# Mutating a nanobody against EthD

The nanobody in this study covers a mixed surface of EthD, a protein from Pseudomonadota. Helices lie beside a strand with an accessible backbone edge, and aromatic side chains sit among charged and polar ones.

Target sequence, possibly one domain of the protein: MMIARWTCEAKFGMKSETLALHKEWAEQIGSQTDIDMSKSRIVTGSVGAKEAIIQDEFEIDNLAELDAFFNKIASIKMHADWGKKMGEVIVSGSTYWEVFRVVE

Starting nanobody: QVQLQESGGGLVQPGGSLRLSCAASGFTSGRYLDYWVRQAPEKGLEWVSTISDDGSDTYYADSVKGRFTVSRDNAKNTLYLQMNSLKPEDAAQYYCAKRDLTSPFGGEAYRGQGTQVTVSS

A model of the two together, with the target as the first chain:
Amino acid sequence: MMIARWTCEAKFGMKSETLALHKEWAEQIGSQTDIDMSKSRIVTGSVGAKEAIIQDEFEIDNLAELDAFFNKIASIKMHADWGKKMGEVIVSGSTYWEVFRVVE
Amino acid sequence: QVQLQESGGGLVQPGGSLRLSCAASGFTSGRYLDYWVRQAPEKGLEWVSTISDDGSDTYYADSVKGRFTVSRDNAKNTLYLQMNSLKPEDAAQYYCAKRDLTSPFGGEAYRGQGTQVTVSS
């Protein structure tokens, strides 16, 4: 089992808007994918991590599921529109994906 | 300019073997998902295999498990696909691909021109 995690940094004063867009994404776009959004979580910085950092993560079985997920969301116009809104509230160049293998 | 170049395709008999290579150039340091896909005539792209950054984790489509082996040489920026026990249904144009994981909204995927694998009796 693996964890896919997307990280971004909210612009100063934009954290509430950024979090709302993450929730919108899960409801409007994530629900159209094969990813089980009930097992997803969003975390933000508290101690040792920047307060403005927001991480959205979900479970995948393997890297092929992740590639299929990216292909699916690229086909959804609502995802592109959401991306434009996100670009206005996050720090430019702050986003990236990571994949972790769960140690059993 | 980023470039992916596949090579090593050709004509083989059923049961034969081929080793495909994919040379990458122009890619910046970053986070990429590296994989192989193929396309048979009148069919869509089919995922074949994916490999982790350091080569320690490999994943295969059920149709190729046990016959194909993906590997990489990071010093040469090269991906490999060893194809053994080839079947007529493996005949396709094979592409390597890299998906940029630094995209804010989903990775952009880059794909080479492909290399043709033909399996004939």

Numbering runs sequentially along each chain and follows no antibody scheme. At the start, the binder's CDR1 and CDR2 loops meet the target around L63, D67, Y96 and R101, while CDR3 reaches from target F70 and W97 across to H79. All structures and effects on binding described here are computed by a structure prediction model, and none is measured in a laboratory. Each round mutates the current lead, the best design so far.

## Round 1: L33->D, T50->V, L101->F

Binder L33 lies against target L63 and D67, and binder T50 against target L63. In CDR3, L101 touches target F70 and W97, forming a backbone hydrogen bond with the latter. What follows from L33->D, T50->V and L101->F?

Prediction: The variant comes out behind, so the starting design stays. It cannot be placed reliably on EthD. Aspartate may be repelled by target D67, or phenylalanine may crowd the backbone pairing.

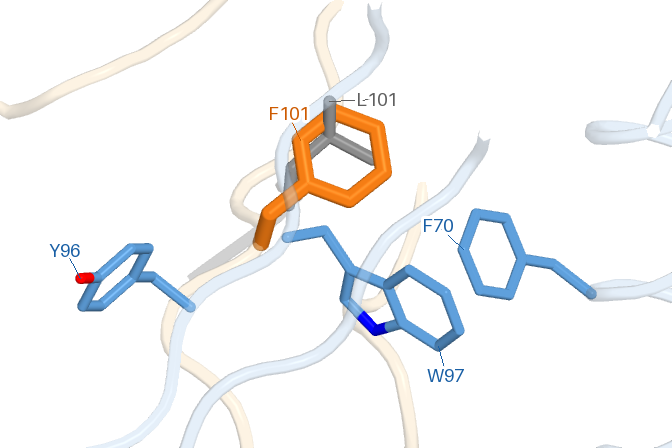
Binder L101->F beside target F70, Y96 and W97, with the old side chain gray, the new one orange and target residues blue. These views use one predicted model apiece and draw its polar contacts as dashes; some don't hold up in repeat predictions, and the text doesn't count them.

## Round 2: T102->S, P104->F, F105->P

In CDR3, T102 grazes target T95 and Y96. Binder P104 touches target T95 and hydrogen-bonds through its backbone to W6, while binder F105 rests on target H79, W82 and G83. How do T102->S, P104->F and F105->P fare?

Prediction: The set is predicted to be strongly beneficial and becomes the current lead. Binder F104 nestles among target W6, G83, M86, G87, I90 and T95. Binder P105 touches target H79 and G83, with a backbone hydrogen bond to H79, and binder S102 keeps the old light contacts. The gain probably comes from moving the aromatic ring into a largely nonpolar hollow, where helix glycines leave room, though no mutation is tested alone.

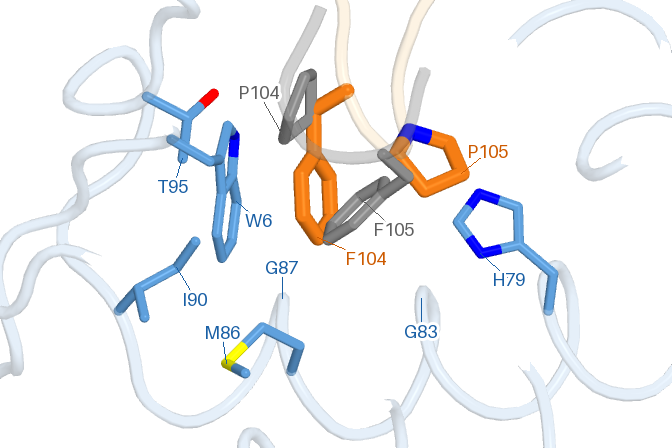
Binder P104->F and F105->P with target W6, H79, G83, M86, G87, I90 and T95.

## Round 3: S102->D, G107->L

Two CDR3 residues only brush the target, S102 at its T95 and Y96, and G107 at its F70. What do S102->D and G107->L do?

Prediction: They come out far behind and are dropped. Yet binder D102 now lies on target Y96, binder L107 meets target F70, I73 and W97, and binder R31 hydrogen-bonds to the target's W97 backbone. These added contacts do not explain the result, though loop strain might.

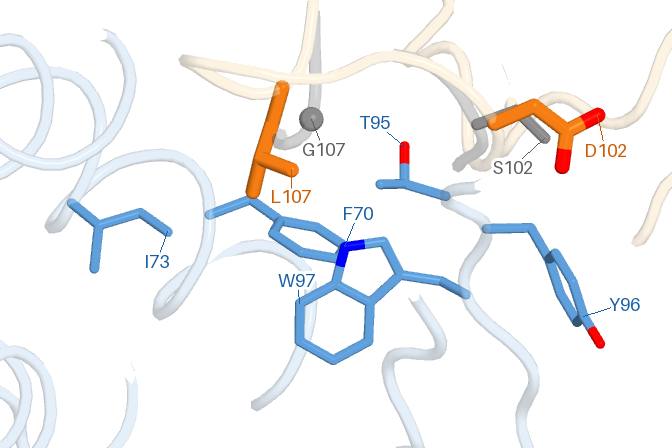
Binder G107->L and S102->D with target F70, I73, T95, Y96 and W97.

## Round 4: R31->N, S56->G

R31 in CDR1 lies along target Y96 and E98, forming a salt bridge with the glutamate. S56 in CDR2 just reaches target R101. What is the effect of R31->N with S56->G?

Prediction: The pair is predicted to be strongly deleterious. Binder N31 trades the arginine's contacts for a hydrogen bond to the target's W97 backbone. Binder L101 loses its packing against target W97, and binder P105 its bond to target H79. Asparagine may be too short to stand in for arginine.

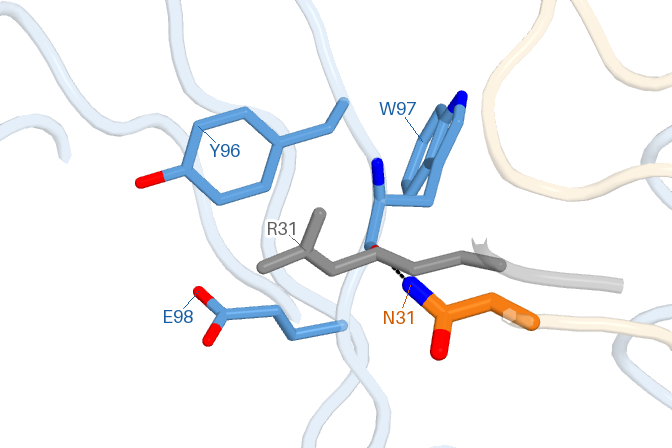
Binder R31->N near target Y96, W97 and E98.

## Round 5: R31->I, S56->T

The current lead still has R31 on target Y96 and E98, and S56 skimming target R101. What about the branched side chains of R31->I and S56->T?

Prediction: This variant also falls far behind. Binder T56 gains a hydrogen bond to target R101, but binder I31 hardly reaches target Y96 and W97, and binder P105 loses its bond to target H79. Both rounds suggest that arginine's reach or charge matters here.

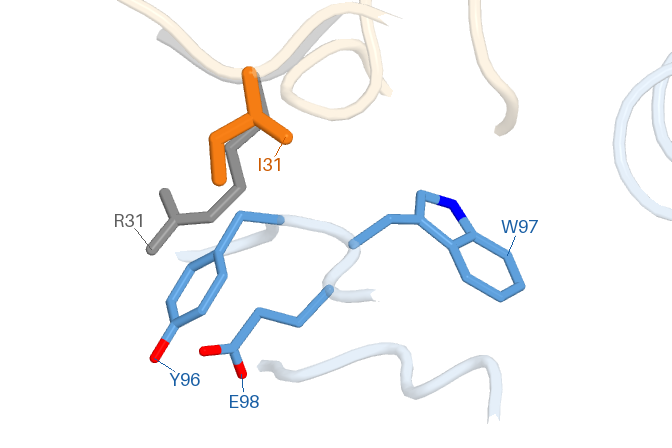
Binder R31->I near target Y96, W97 and E98.

## Round 6: S29->D, G107->P

S29 in CDR1 has no lasting contact with EthD, and G107 in CDR3 grazes target F70. Where do S29->D and G107->P leave the design?

Prediction: It comes out ahead, and both mutations are carried forward. Binder P107 sits against target F70 and W97, and binder F104 adds target W82, although binder P105 stops packing against target H79. Proline plausibly offers the aromatic rings a compact nonpolar surface while stiffening the loop, which the leucine of round 3 would not do.

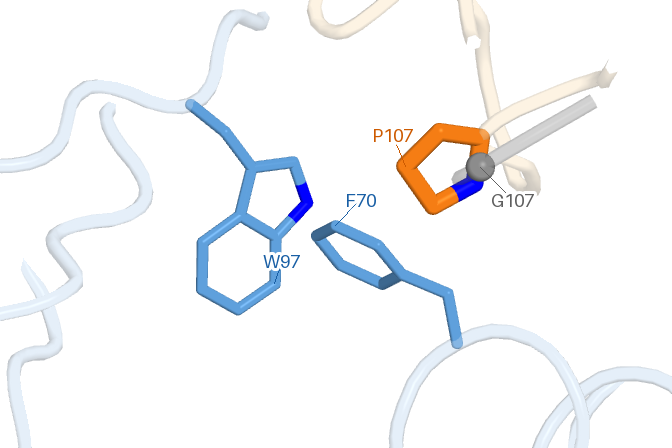
Binder G107->P beside target F70 and W97.

## Round 7: Y59->F, R99->Y

Y59 in CDR2 covers target M2, N62 and L63. R99 in CDR3 forms a salt bridge with target D67, leans on F70 and hydrogen-bonds to N71. How does the design respond to Y59->F and R99->Y?

Prediction: The change is predicted to be deleterious and is not kept. Binder F59 loses target N62. Binder Y99 still touches target F70 and hydrogen-bonds to D67 and N71, but a neutral ring cannot form the salt bridge, which may account for the setback.

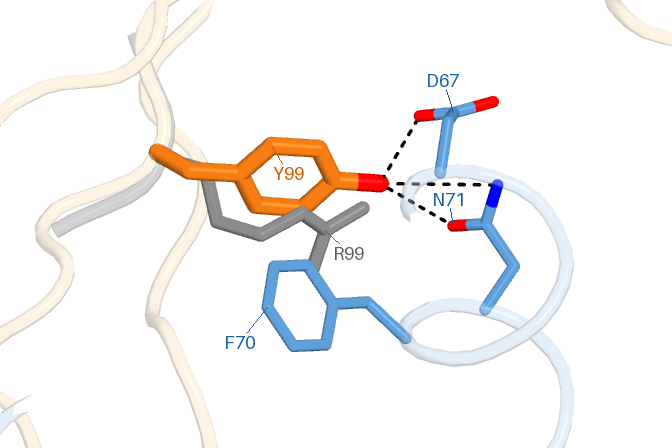
Binder R99->Y with target D67, F70 and N71.

## Round 8: L33->R, R99->I, G106->Y

Binder L33 contacts target L63 and D67, binder R99 engages target D67, F70 and N71, and G106 in CDR3 brushes target H79. What happens with L33->R, R99->I and G106->Y?

Prediction: The trio lands far behind, with no dependable docked arrangement. An arginine in CDR1 apparently does not make up for the one removed from CDR3, or tyrosine may not fit where the loop has glycine.

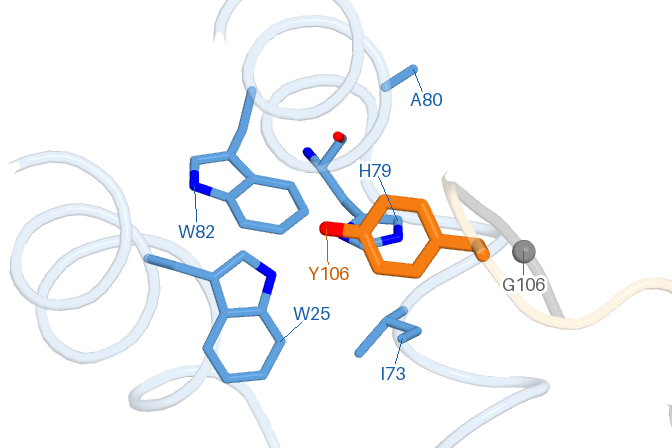
Binder G106->Y, laid onto the current lead's pose, with target W25, I73, H79, A80 and W82.

## Round 9: D34->T, D54->G

Neither D34 in CDR1 nor D54 in CDR2 touches EthD consistently. What comes of D34->T and D54->G?

Prediction: The pair is predicted to be beneficial and joins the current lead. The new residues make no steady contact either, while binder R31 shows its intermittent salt bridge to target E98 again and binder F104 loses target W82. The effect is presumably indirect, perhaps through loop shape or reduced negative charge near acidic target residues.

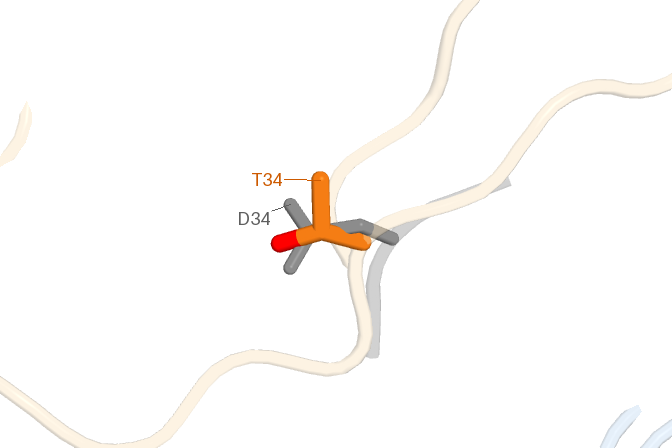
Binder D34->T, with no target residue close enough to draw.

## Round 10: R31->Y, L33->N, L101->A

Binder R31 holds target Y96 and E98, binder L33 now only skims target D67, and binder L101 lies on target F70 and W97. How do R31->Y, L33->N and L101->A compare with the current lead?

Prediction: They come out far behind, and the complex has no trustworthy placement. Losing arginine's charge together with most of the leucine side chain at binder position 101 probably leaves too little support along the target strand.

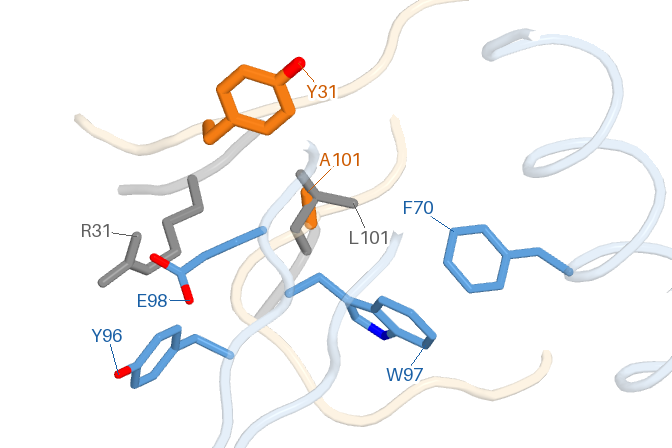
Binder L101->A and R31->Y with target F70, Y96, W97 and E98.

## Round 11: R99->Y, L101->Y, P107->M

In CDR3, R99, L101 and P107 all touch target F70. The first also bonds to target D67 and N71, and the others meet target W97. What if they change through R99->Y, L101->Y and P107->M?

Prediction: The combination is predicted to be highly deleterious. Its position on EthD is too uncertain for contacts to be read. Crowding around target F70, a lost salt bridge and a looser loop are all plausible causes.

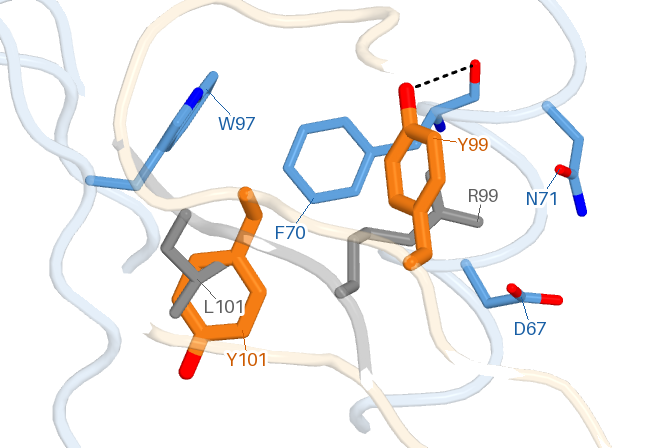
Binder L101->Y and R99->Y with target D67, F70, N71 and W97.

## Round 12: S102->T, P107->D

Binder S102 lightly touches target T95 and Y96, while binder P107 rests on target F70 and W97. What do S102->T and P107->D bring?

Prediction: The design drops far behind. Binder T102 makes a backbone hydrogen bond to target T95, but binder D107 has no stable contact, and binder F104 loses target G87 and T95. A carboxylate is costly to strip of water and likely suits the aromatic patch poorly.

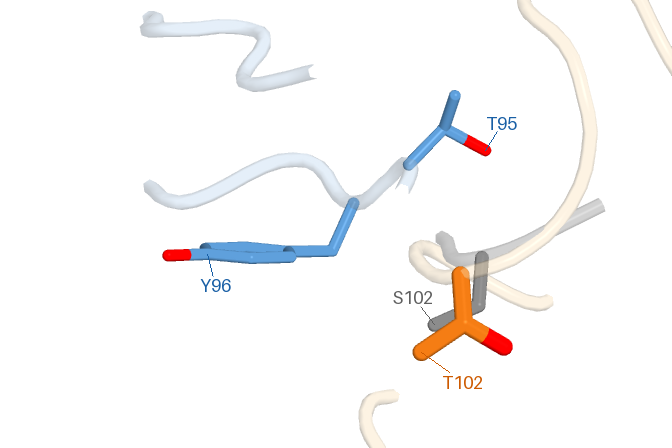
Binder S102->T beside target T95 and Y96.

## Round 13: G106->P, A109->Y

In CDR3, G106 grazes target H79, and A109 has no regular partner. How do G106->P and A109->Y turn out?

Prediction: Together they are predicted to be strongly deleterious. Binder P106 meets target I73 and A74, while binder Y109 finds no partner. Binder F104 loses target G87 and I90, and binder R31 its salt bridge. Proline here may redirect the loop and partly unseat the phenylalanine.

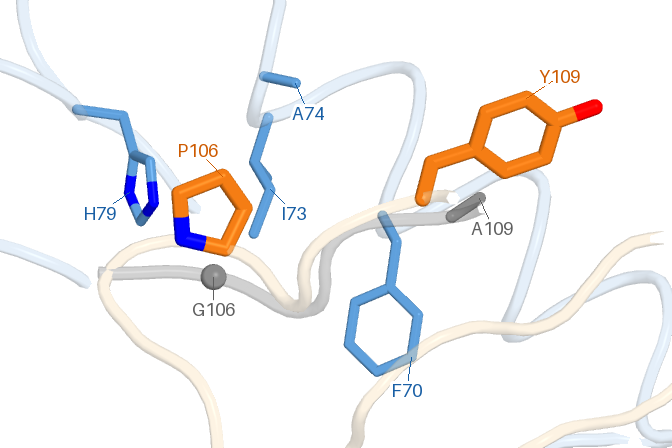
Binder G106->P and A109->Y with target F70, I73, A74 and H79.

## Round 14: R31->N, F104->M

Binder R31 contacts target Y96 and E98, and binder F104 fills the hollow lined by target W6, G83, M86, G87, I90 and T95. What results from R31->N and F104->M?

Prediction: The variant finishes far behind. Binder N31 again bonds to the target's W97 backbone, and binder M104 keeps only target W6, M86 and T95. Methionine seems to fill the hollow less well, but R31->N also appears in round 4, so either mutation could be responsible.

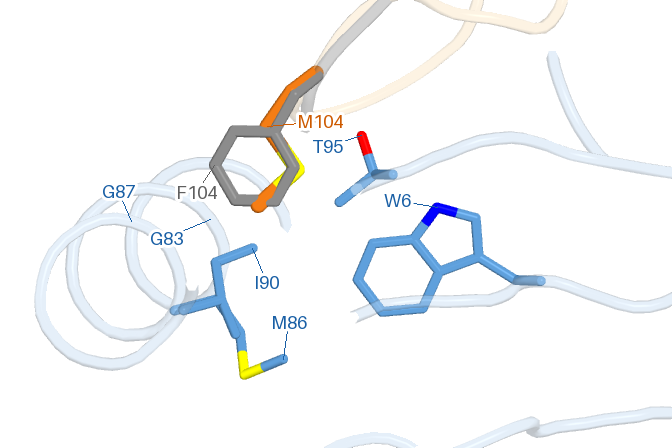
Binder F104->M with target W6, G83, M86, G87, I90 and T95.

## Round 15: T58->S, A109->F

T58 in CDR2 and A109 in CDR3 both lack a steady partner on EthD. What is expected from T58->S and A109->F?

Prediction: The pair is predicted to be neutral, and the current lead stays. Neither new residue engages EthD, though binder framework residue W47 picks up target L63. Added nonpolar bulk probably achieves little where it meets no target surface.

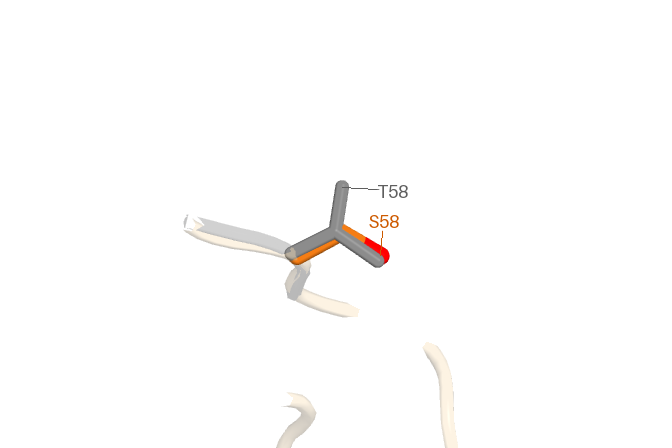
Binder T58->S, with no target residue near enough to show.

## Round 16: S103->P, P107->G

In CDR3, S103 makes no sustained contact, whereas P107 sits on target F70 and W97. What does moving the proline, by S103->P and P107->G, do?

Prediction: It puts the design far behind. Binder P103 merely brushes target T95, and binder G107 has no steady contact. Binder F104 loses target G87 and I90, and binder R31 its salt bridge. Proline's value seems to depend on its exact place in the loop.

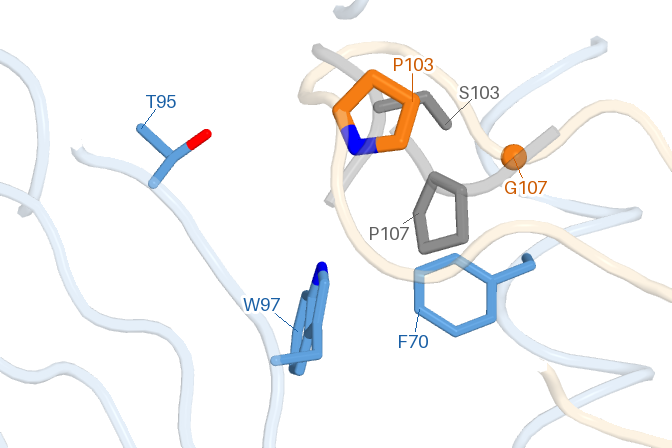
Binder P107->G and S103->P with target F70, T95 and W97.

## Round 17: R99->M, P105->S

Binder R99 bonds to target D67 and N71 and touches F70. Binder P105 bonds to target H79 and rests on G83. How do R99->M and P105->S perform?

Prediction: They are predicted to be highly deleterious. Binder M99 touches target D67 and F70 without polar bonds, and binder S105 keeps the backbone bond but loses target G83. As in round 7, the missing charge is a likely cause, and serine may also loosen the loop.

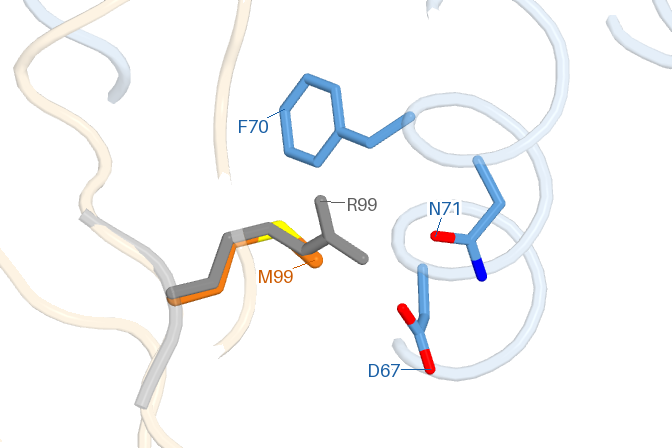
Binder R99->M with target D67, F70 and N71.

## Round 18: S102->D, E108->P

In CDR3, S102 skims target T95 and Y96, and E108 has no lasting contact. What is the effect of S102->D and E108->P?

Prediction: The variant comes out about level and is not adopted. Contacts at both positions are unchanged, while binder R31 loses its salt bridge, suggesting that this bond alone is not decisive. Aspartate's tolerance here hints that G107->L is the costly mutation in round 3, although the backgrounds differ.

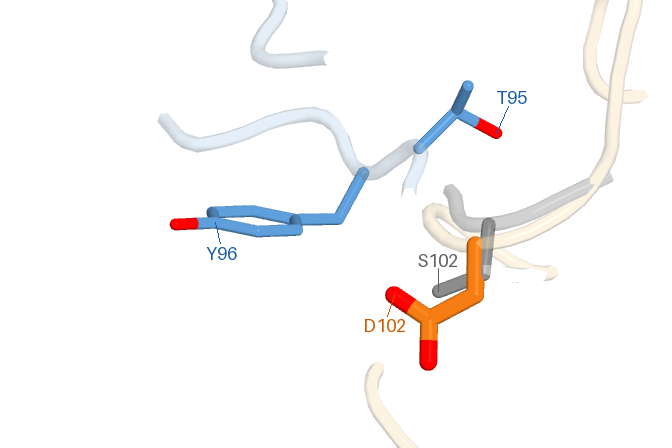
Binder S102->D beside target T95 and Y96.

## The final design

The best design is the lead from round 9, which comes out far ahead of the start in the prediction and has a confidently modelled interface. It carries S29->D, D34->T, D54->G, T102->S, P104->F, F105->P and G107->P.

Final nanobody: QVQLQESGGGLVQPGGSLRLSCAASGFTDGRYLTYWVRQAPEKGLEWVSTISDGGSDTYYADSVKGRFTVSRDNAKNTLYLQMNSLKPEDAAQYYCAKRDLSSFPGPEAYRGQGTQVTVSS

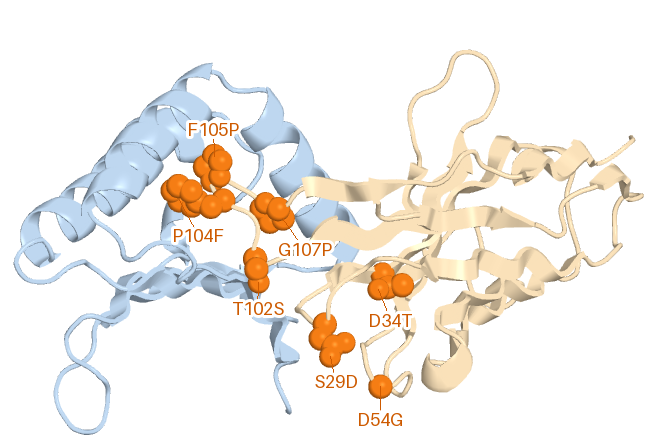
The whole final complex, with the target pale blue, the binder pale orange and side chains that differ from the start as orange spheres.

## What does EthD want from a binder?

The predictions favor an interface carried mainly by CDR3, though grouped mutations make each residue's role an inference. Binder position 104 suits an aromatic ring in the hollow by target W6, M86 and I90, followed by proline at 105. Moderately sized nonpolar residues, binder L101 and P107, suit target F70 and W97, with the leucine's backbone paired to the target strand.

Long, positive side chains are favored nearby: binder R99 at target D67 and N71, and binder R31 at target Y96 and E98. Binder Y35, W47 and D57 also contact target D67, A64 and R101 respectively, but alternatives there are untested.

The predictions argue against replacing either arginine, shrinking or enlarging binder L101, giving up binder G106, or putting leucine, aspartate or glycine in place of binder P107. Extra contacts alone are a poor guide, and the favored designs keep the CDR3 ring seated and both arginines in place.